# Editing a minibinder against a DUF1145 domain-containing protein

The target was a DUF1145 domain-containing protein from a Myxococcales bacterium.

Target sequence: MFILKGAPLQAARAAVLAGWGVGVAAWFVPGLASQRWIVPTLVGIHAIECFAFLPLLRKTGRDGNADLPMLLIFGAVHYLSLDRTPANSDAAEPS

Starting binder: QNGSRGERLLSLFFGAFFFFAEAAATLLILAEIIKSTESGETTEEEAEEIREILRILAFRLVLQAIFFSYFFRRVVREEEEQQ

In silico complex, binder last:
Amino acid sequence: MFILKGAPLQAARAAVLAGWGVGVAAWFVPGLASQRWIVPTLVGIHAIECFAFLPLLRKTGRDGNADLPMLLIFGAVHYLSLDRTPANSDAAEPS
Amino acid sequence: QNGSRGERLLSLFFGAFFFFAEAAATLLILAEIIKSTESGETTEEEAEEIREILRILAFRLVLQAIFFSYFFRRVVREEEEQQ
């Protein structure tokens, strides 16, 4: 199973947060008002990613309410950072 | 005195930075997927998962291209208004 972790995960998180930071700044800096479309774009793209990934996360038995905010912020980066093992083989098989 | 010129440069930098930041995140994910497939461990379930991830990344890139086109047209319109 592919799981995004380590330095690549942190780099991807930083890249996404940089985009959010730029988008939010456009609402507070008058000279950047023409860039206010960035935040709605981020919300829309990440919302689409939520709809694509939520059915897959339901198969893992995860609480969708806990993952929804993270998916809205990070999208695929959050999804790929999770253990996506199906519920039939959950982590309950520890020694 | 040229505040509008500075504002335009700052705005273009922020738009470009946003685009590159999102592209960087996508490229990092693609690189890790390619690295993962080089191990030769690909089950039927993993292949389906990777295909869905690639489809979603491609759709995300298409959406970004649409918004970038809108941003470009808006910048051109602002230049015409300054003339």
């Amino acid at each position: 199973m592919f799981i995004l972790k380590g330095a690549p995960l942190q780099a991807a998180r930083a890249a996404v947060l940089a985009g959010w930071g730029v988008g939010v700044a456009a609402w507070f800096v008058p000279g950047l008002a023409s860039q206010r479309w960035i935040v709605p774009t981020l919300v829309g793209i990440h919302a689409i990613e939520c709809f694509a990934f939520l059915p897959l996360l339901r198969k893992t038995g995860r609480d969708g309410n806990a993952d929804l905010p993270m998916l809205l912020i990070f999208g695929a980066v959050h999804y790929l950072s999770l253990d996506r093992t199906p519920a039939n083989s959950d982590a309950a098989e520890p020694s | 005195q040229n505040g509008s010129r500075g504002e335009r440069l700052l705005s273009l930098f922020f738009g470009a930075f946003f685009f590159f930041a999102e592209a960087a995140a996508t490229l990092l994910i693609l690189a890790e997927i390619i690295k993962s497939t080089e191990s030769g461990e690909t089950t039927e379930e993993e292949a389906e998962e990777i295909r869905e991830i690639l489809r979603i990344l491609a759709f995300r890139l298409v959406l970004q291209a649409i918004f970038f086109s809108y941003f470009f047209r808006r910048v051109v319109r602002e230049e015409e208004e300054q003339q």

Nothing was measured at the bench; every structure and every effect on binding was a model's prediction.

1. Put simply, Leu10Ile/Glu22Asp was predicted to make the binder stick less tightly than the starting design, which remained the current lead. Binder Leu10 had rested on target Leu32, and binder Glu22 on target Leu42. The edits moved a branch point and shortened an acidic side chain, both conservative changes, but the variant could not be placed reliably on the target, so the cause stayed unclear.

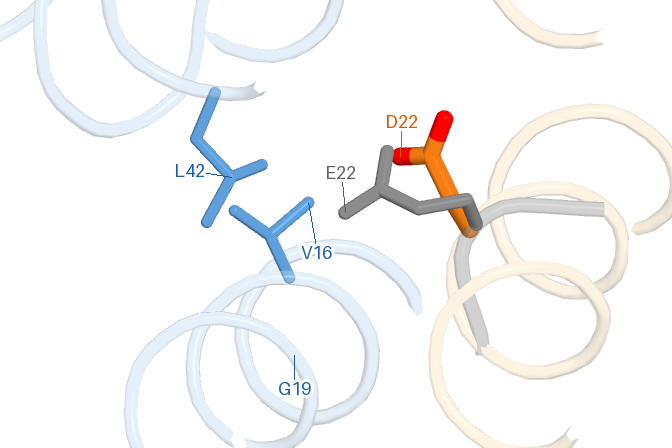
Glu22Asp near target Val16, Gly19 and Leu42, with the old side chain gray, the new one orange and target residues blue. The close-ups each come from a single predicted structure, whose polar contacts are dashed; only those that persist from model to model count as bonds in the text.

2. Modelling placed Ile29Phe below the current lead, and it was dropped. Ile29, on the binder's first helix, had packed against target Val77 and Leu80, whereas the variant had no dependable binding position. Phenylalanine is also hydrophobic, so the likelier problem was fitting its large, rigid ring.

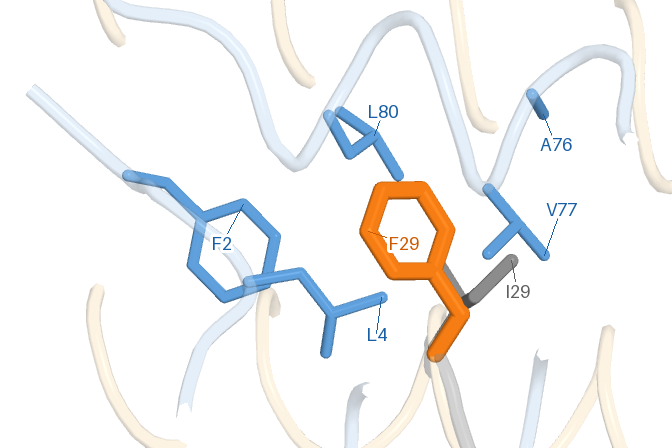
Ile29Phe laid onto the earlier pose, near target Phe2, Leu4, Val77 and Leu80.

3. Phe14Val/Leu28Ile rendered the design a stronger predicted binder, and it became the current lead. On the first helix, Val14 kept the ring's contacts with target Val22 and Leu32 and added Gln35. Binder Ile28 still met target Ala11 and Ala12 and also reached Pro8. Beta-branched side chains may have fitted these surfaces more closely, though neither edit was tested alone.

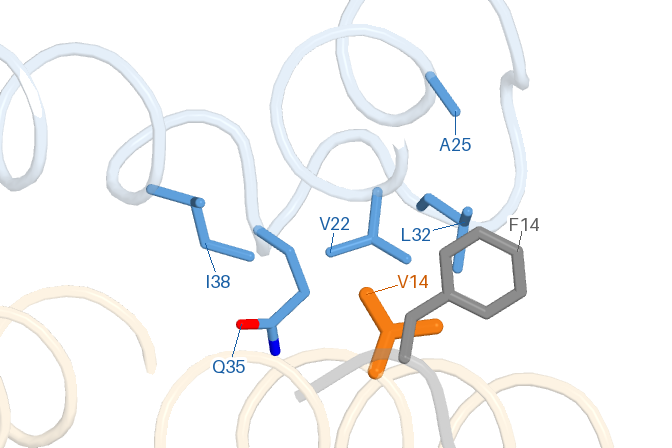
Phe14Val with target Val22, Leu32, Gln35 and Ile38.

4. The Glu32His/Phe68His variant showed reduced predicted binding and was set aside. Binder His32 lay against target Phe2, Leu4 and Pro8, as the glutamate had. On the second helix, Phe68 had packed against target Trp37, while His68 only grazed Trp37 and Thr41. Poorer packing by the smaller, more polar ring was one plausible cause.

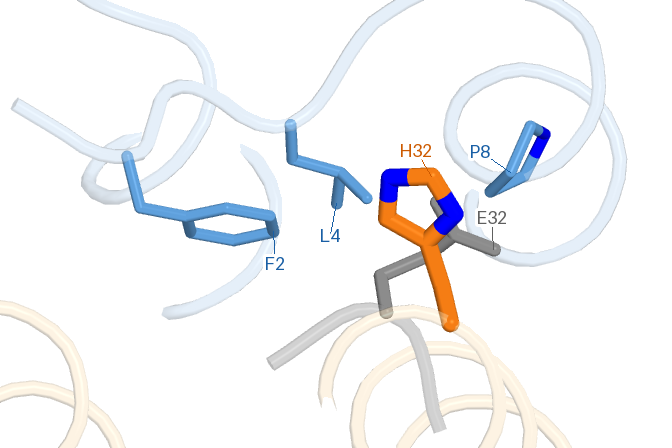
Glu32His with target Phe2, Leu4 and Pro8.

5. Ile28Ala/Arg60Val was flagged in prediction as probably far looser than the current lead, and was rejected. Alanine removed most of the side chain covering target Pro8, Ala11 and Ala12, and valine could not replace the salt bridge from binder Arg60 to target Glu49. No reliable complex emerged, and either loss could have been responsible.

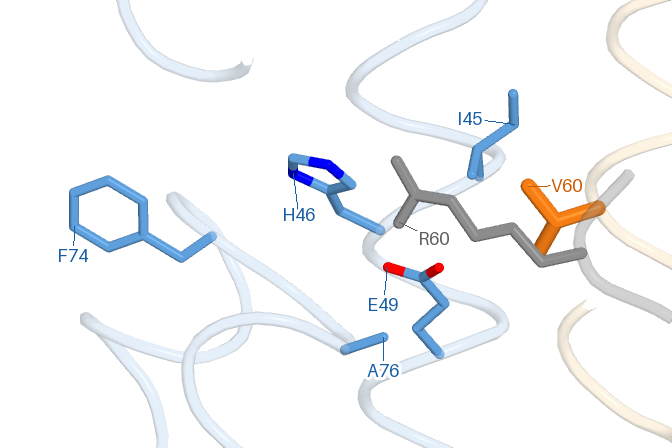
Arg60Val with target Ile45, His46 and Glu49.

6. Ser39Glu/Arg60Lys/Phe67Leu gave roughly equal predicted affinity, so the current lead stayed. Binder Lys60 preserved the salt bridge to target Glu49 and packed against Ile45, suggesting that either positive side chain could serve. Binder Leu67 retained target Thr41 and Ile45, while loop position 39 had no lasting contact before or after. Elsewhere, contacts were both gained and lost.

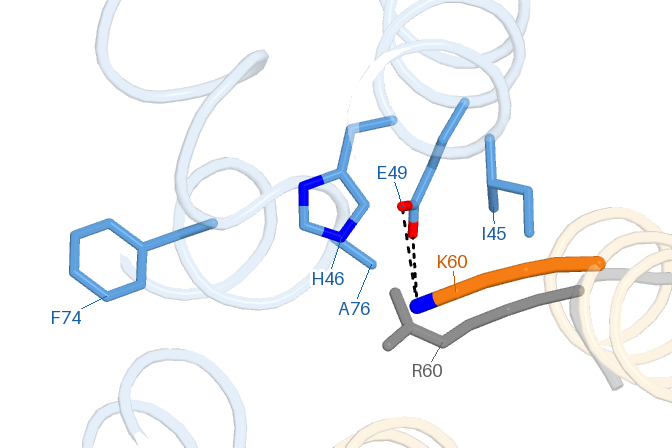
Arg60Lys with target Ile45, His46 and Glu49.

7. In short, Leu63Ile/Phe67Leu was expected to leave the binder sticking much as before, and was not adopted. Binder position 63 traded target Ile48 for Ile45, while position 67 kept target Thr41 but lost Ile45. Other contacts also lapsed, including binder Phe68 with target Trp37, so this stretch of the second helix seemed to tolerate some repacking.

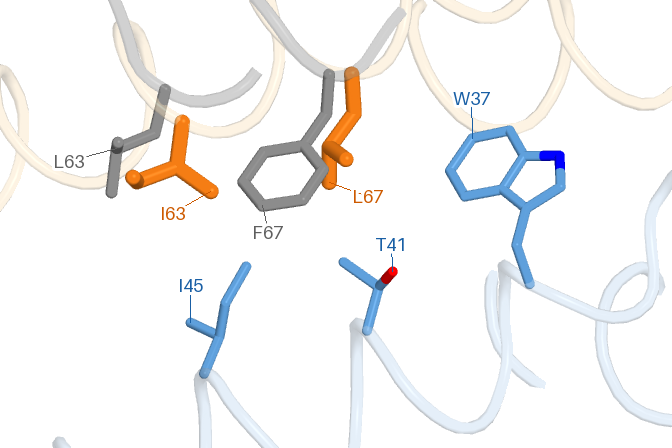
Leu63Ile/Phe67Leu with target Trp37, Thr41 and Ile45, the old binder laid onto the new pose.

8. Prediction put Phe67Leu/Tyr70Arg above the current lead, and both edits were carried forward. Binder Leu67 only brushed target Thr41, where phenylalanine had covered Thr41 and Ile45, and neither residue at binder position 70 held a steady contact. Binder Phe19 gained target Trp37, but packing was lost elsewhere. The contacts did not readily explain the improvement.

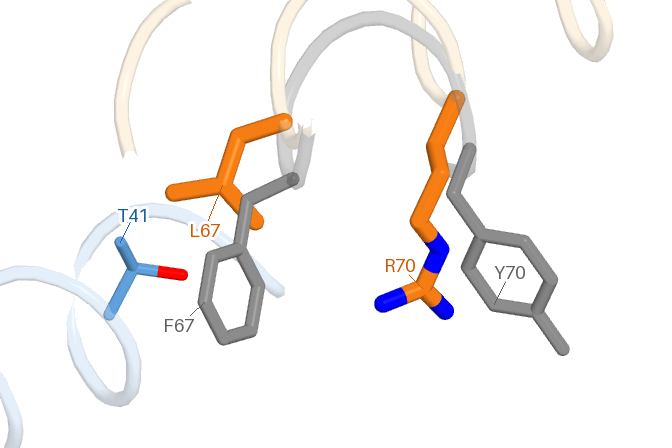
Phe67Leu/Tyr70Arg with target Thr41, the old binder laid onto the new pose.

9. Ile29Asn/Ser36Gly/Arg60Lys made predicted binding neither clearly stronger nor weaker, and was not kept. Binder Asn29 still met target Leu80, Gly36 skimmed target Phe2 as serine had, and Lys60 maintained the bridge to target Glu49. Taken with design 2, this suggested that modest size mattered more than hydrophobicity at binder position 29.

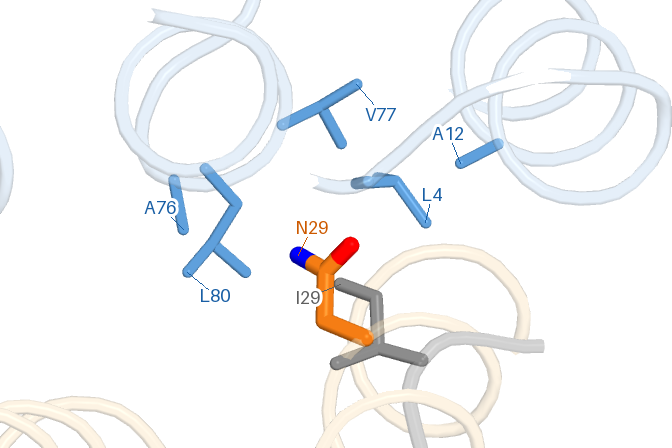
Ile29Asn with target Leu4, Ala76, Val77 and Leu80.

10. The Glu49Phe/Arg60Leu variant showed greatly reduced binding in the model and was discarded. The binder's own Glu49 had formed a salt bridge with target Arg84, hydrogen-bonded to the backbone of target Phe2 and touched Met1. Binder Arg60 had paired with the target's Glu49. Hydrophobic replacements could supply neither charge pair, which may explain why no convincing bound arrangement was found.

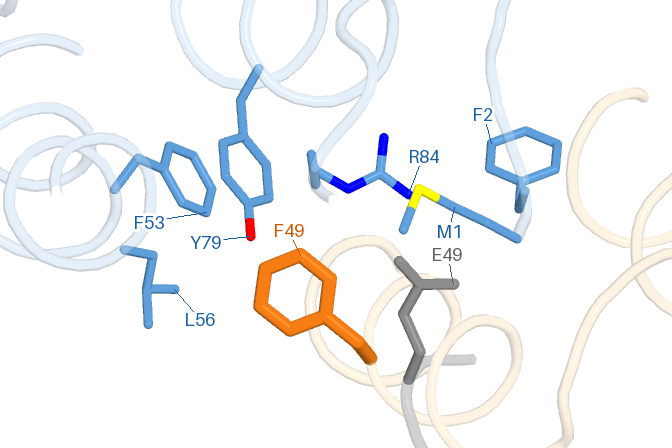
Binder Glu49Phe laid onto the earlier pose, near target Met1, Phe2 and Arg84.

11. Glu22Leu/Glu52Pro came out as probably indistinguishable from the current lead in predicted binding, and was left behind. Binder position 22 exchanged a glancing contact with target Leu42 for packing against Ile45. Position 52 lost its marginal contact with target Leu56. Proline usually strains a helix, but any such cost was either small or offset.

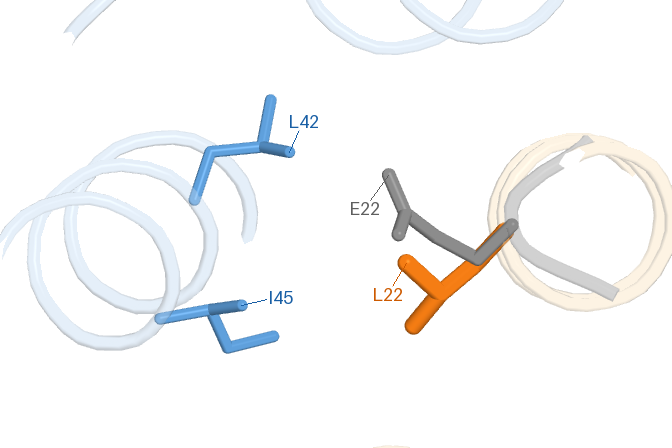
Glu22Leu with target Leu42 and Ile45.

12. Phe17Tyr/Glu49Tyr led to a large loss of predicted affinity and was rejected. The binder's placement became uncertain. Tyr17 added a hydroxyl to a ring that had faced nonpolar target Ala18 and Val22, and Tyr49 removed the charge that had paired with target Arg84. The parallel with design 10 pointed toward binder Glu49, although both designs carried a second edit.

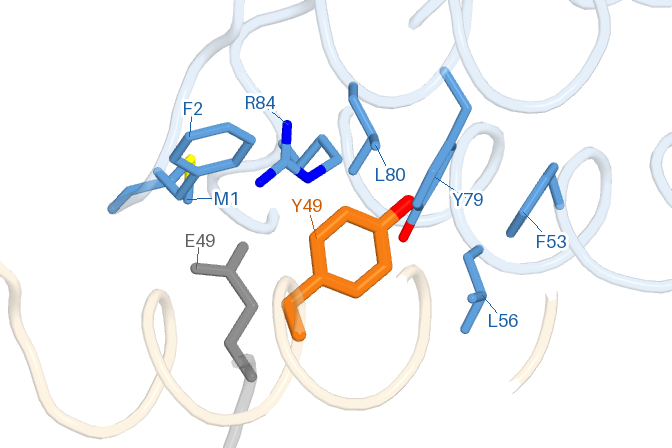
Binder Glu49Tyr laid onto the earlier pose, near target Met1, Phe2, Tyr79 and Arg84.

13. Put simply, Leu10Phe/Glu52Phe/Arg60Lys was predicted to make the binder stick more tightly, and this became the current lead. Binder Phe52 packed against target Phe53 and Leu56, where glutamate had scarcely reached Leu56. Binder Phe10 stayed on target Leu32, and Lys60 bridged to target Glu49 while lying against Ile45. Covering the hydrophobic patch with Phe52 was a plausible source of the gain, but that edit was not isolated.

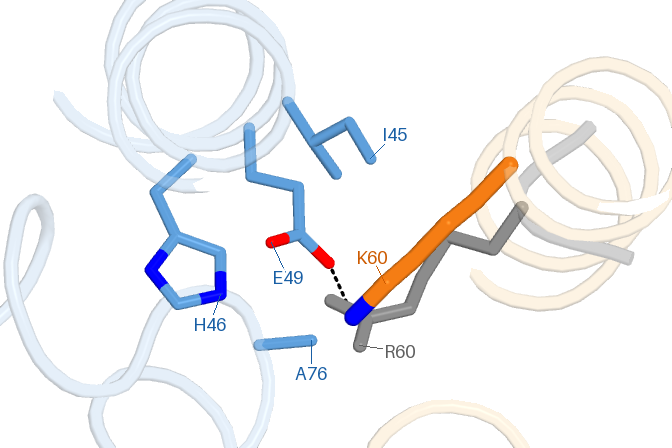
Arg60Lys with target Ile45, His46, Glu49 and Ala76.

14. The model ranked Phe19Ala/Glu22Gln below the current lead, and the pair was dropped. Binder Ala19 no longer reached target Trp37. Binder Gln22 lightly touched target Ala15, Val16, Gly19 and Leu42, where glutamate had packed against Leu42. Removing an aromatic partner from the broad tryptophan ring probably contributed to the loss.

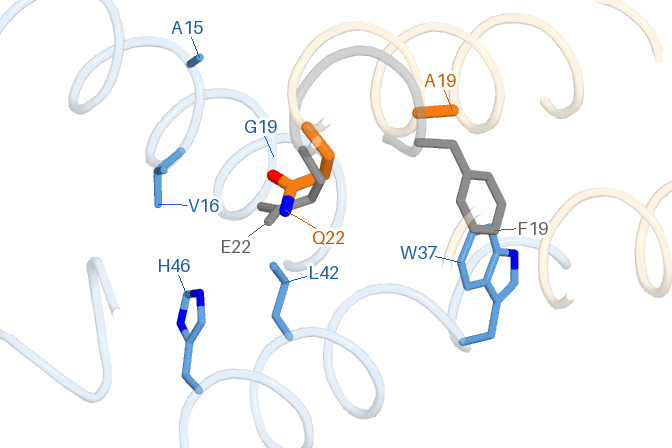
Phe19Ala/Glu22Gln with target Ala15, Val16, Gly19, Trp37 and Leu42.

15. Glu22His/Phe52Val rendered the design a much weaker predicted binder, so the current lead stood. Binder His22 still met target Leu42, but Val52 lost the hold on target Phe53 and Leu56, and binder Phe18 lost target Thr41. Valine appeared too short to cover the patch, though a cost from histidine could not be excluded.

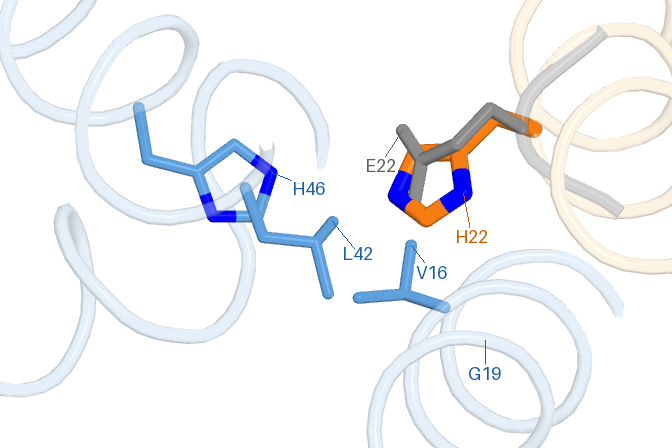
Glu22His with target Val16, Gly19, Leu42 and His46.

16. The Leu12Val/Gln64Tyr variant showed improved computed binding and became the current lead. On the second helix, Tyr64 packed against target Ile45, which glutamine had only grazed. Binder position 12 remained at the fringe of target Gln35. An aromatic face suits an aliphatic partner, so the tyrosine offered the more visible explanation, without a single-edit design to confirm it.

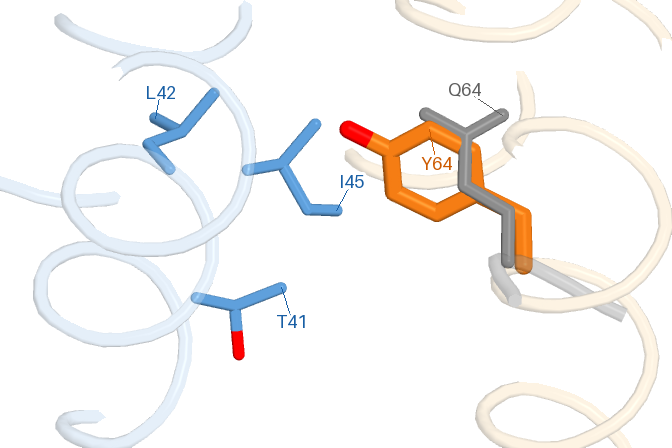
Gln64Tyr with target Thr41, Leu42 and Ile45.

17. Phe18His/Phe19Leu was flagged by the model as probably much looser than the current lead, and was discarded. Binder His18 kept target Trp37, Ile38 and Leu42 but lost Gly19, and Leu19 stayed on target Trp37. Farther away, binder Glu46 lost its hydrogen bond to the backbone of target Met1. Since most contacts survived, the cost may have come from burying polar histidine among hydrophobic residues, or from losing the ring at binder position 19.

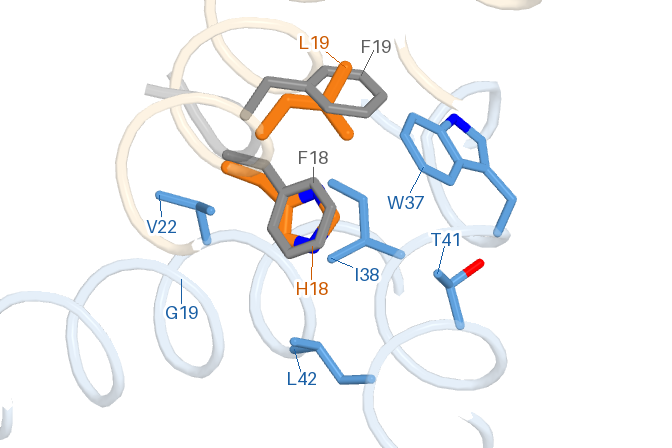
Phe18His/Phe19Leu with target Gly19, Trp37, Ile38 and Leu42.

18. Phe18Tyr/Ile53Val left predicted affinity about level and was not adopted. Binder Tyr18 held target Trp37, Ile38 and Leu42 and exchanged Gly19 for Thr41, suggesting that the Gly19 contact was dispensable. Binder Val53 kept target Leu80 and added Phe53 and Tyr79, yet the extra contacts brought no net benefit.

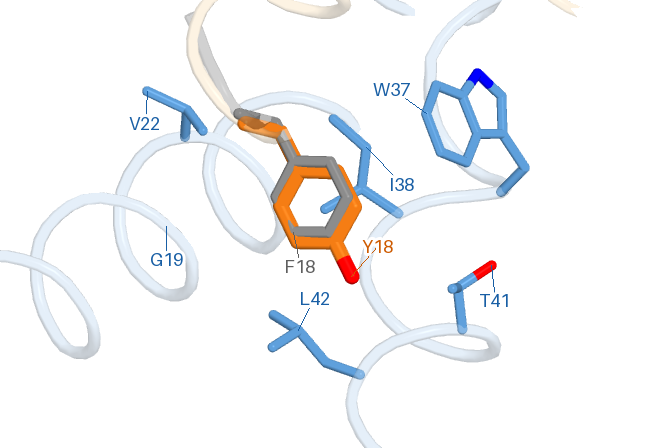
Phe18Tyr with target Gly19, Trp37, Ile38, Thr41 and Leu42.

19. In short, Glu22Gln alone was predicted to make the binder stick more tightly, and it was kept. Both side chains only skimmed target Val16, Gly19 and Leu42, with glutamine also brushing Ala15, so packing explained little. A neutral amide of similar length may have been easier to bury beside this nonpolar surface than a charge. The result also implicated Phe19Ala in the loss in design 14, although the background had since changed.

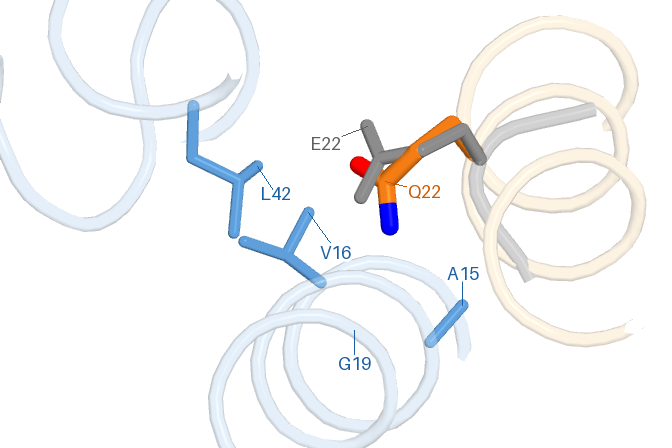
Glu22Gln with target Ala15, Val16, Gly19 and Leu42.

Design 19 was the best overall, with far better predicted binding than the start and a confidently modelled interface. It carried Leu10Phe/Leu12Val/Phe14Val/Glu22Gln/Leu28Ile/Glu52Phe/Arg60Lys/Gln64Tyr/Phe67Leu/Tyr70Arg.

Final binder: QNGSRGERLFSVFVGAFFFFAQAAATLIILAEIIKSTESGETTEEEAEEIRFILRILAFKLVLYAILFSRFFRRVVREEEEQQ

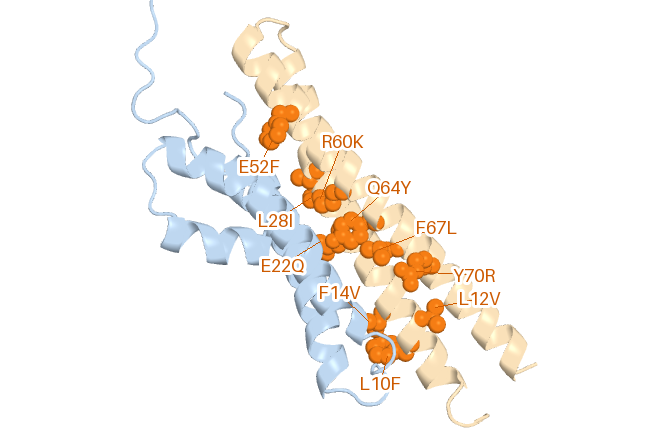
The whole final complex, with the target pale blue, the binder pale orange and side chains that differ from the start as orange spheres.

The predictions favored a broad hydrophobic face supported by two salt bridges. On the binder's first helix, that meant aromatic rings at 18 and 19 against target Trp37, with phenylalanine or tyrosine acceptable at 18. Nonpolar binder residues at 10, 14 and 17 covered target Ala18, Val22 and Leu32, and binder Ile28 covered target Pro8, Ala11 and Ala12. Binder Ser11 kept its hydrogen bonds to target Ser34 and Gln35 but was never varied. Glutamine was preferred to glutamate at binder position 22, the only gain traced to a single edit.

On the second helix, the predictions favored an acid at 49 facing target Arg84, and lysine or arginine at 60 facing target Glu49. They also favored aromatic rings at 52, against target Phe53 and Leu56, and at 64, against target Ile45. Binder positions 63 and 67 tolerated other hydrophobic side chains.

The changes to avoid were a bulky ring at binder position 29 and, on the less direct evidence of paired edits, uncharged replacements at 49 or 60, histidine at 18, and short side chains at 19, 28 or 52.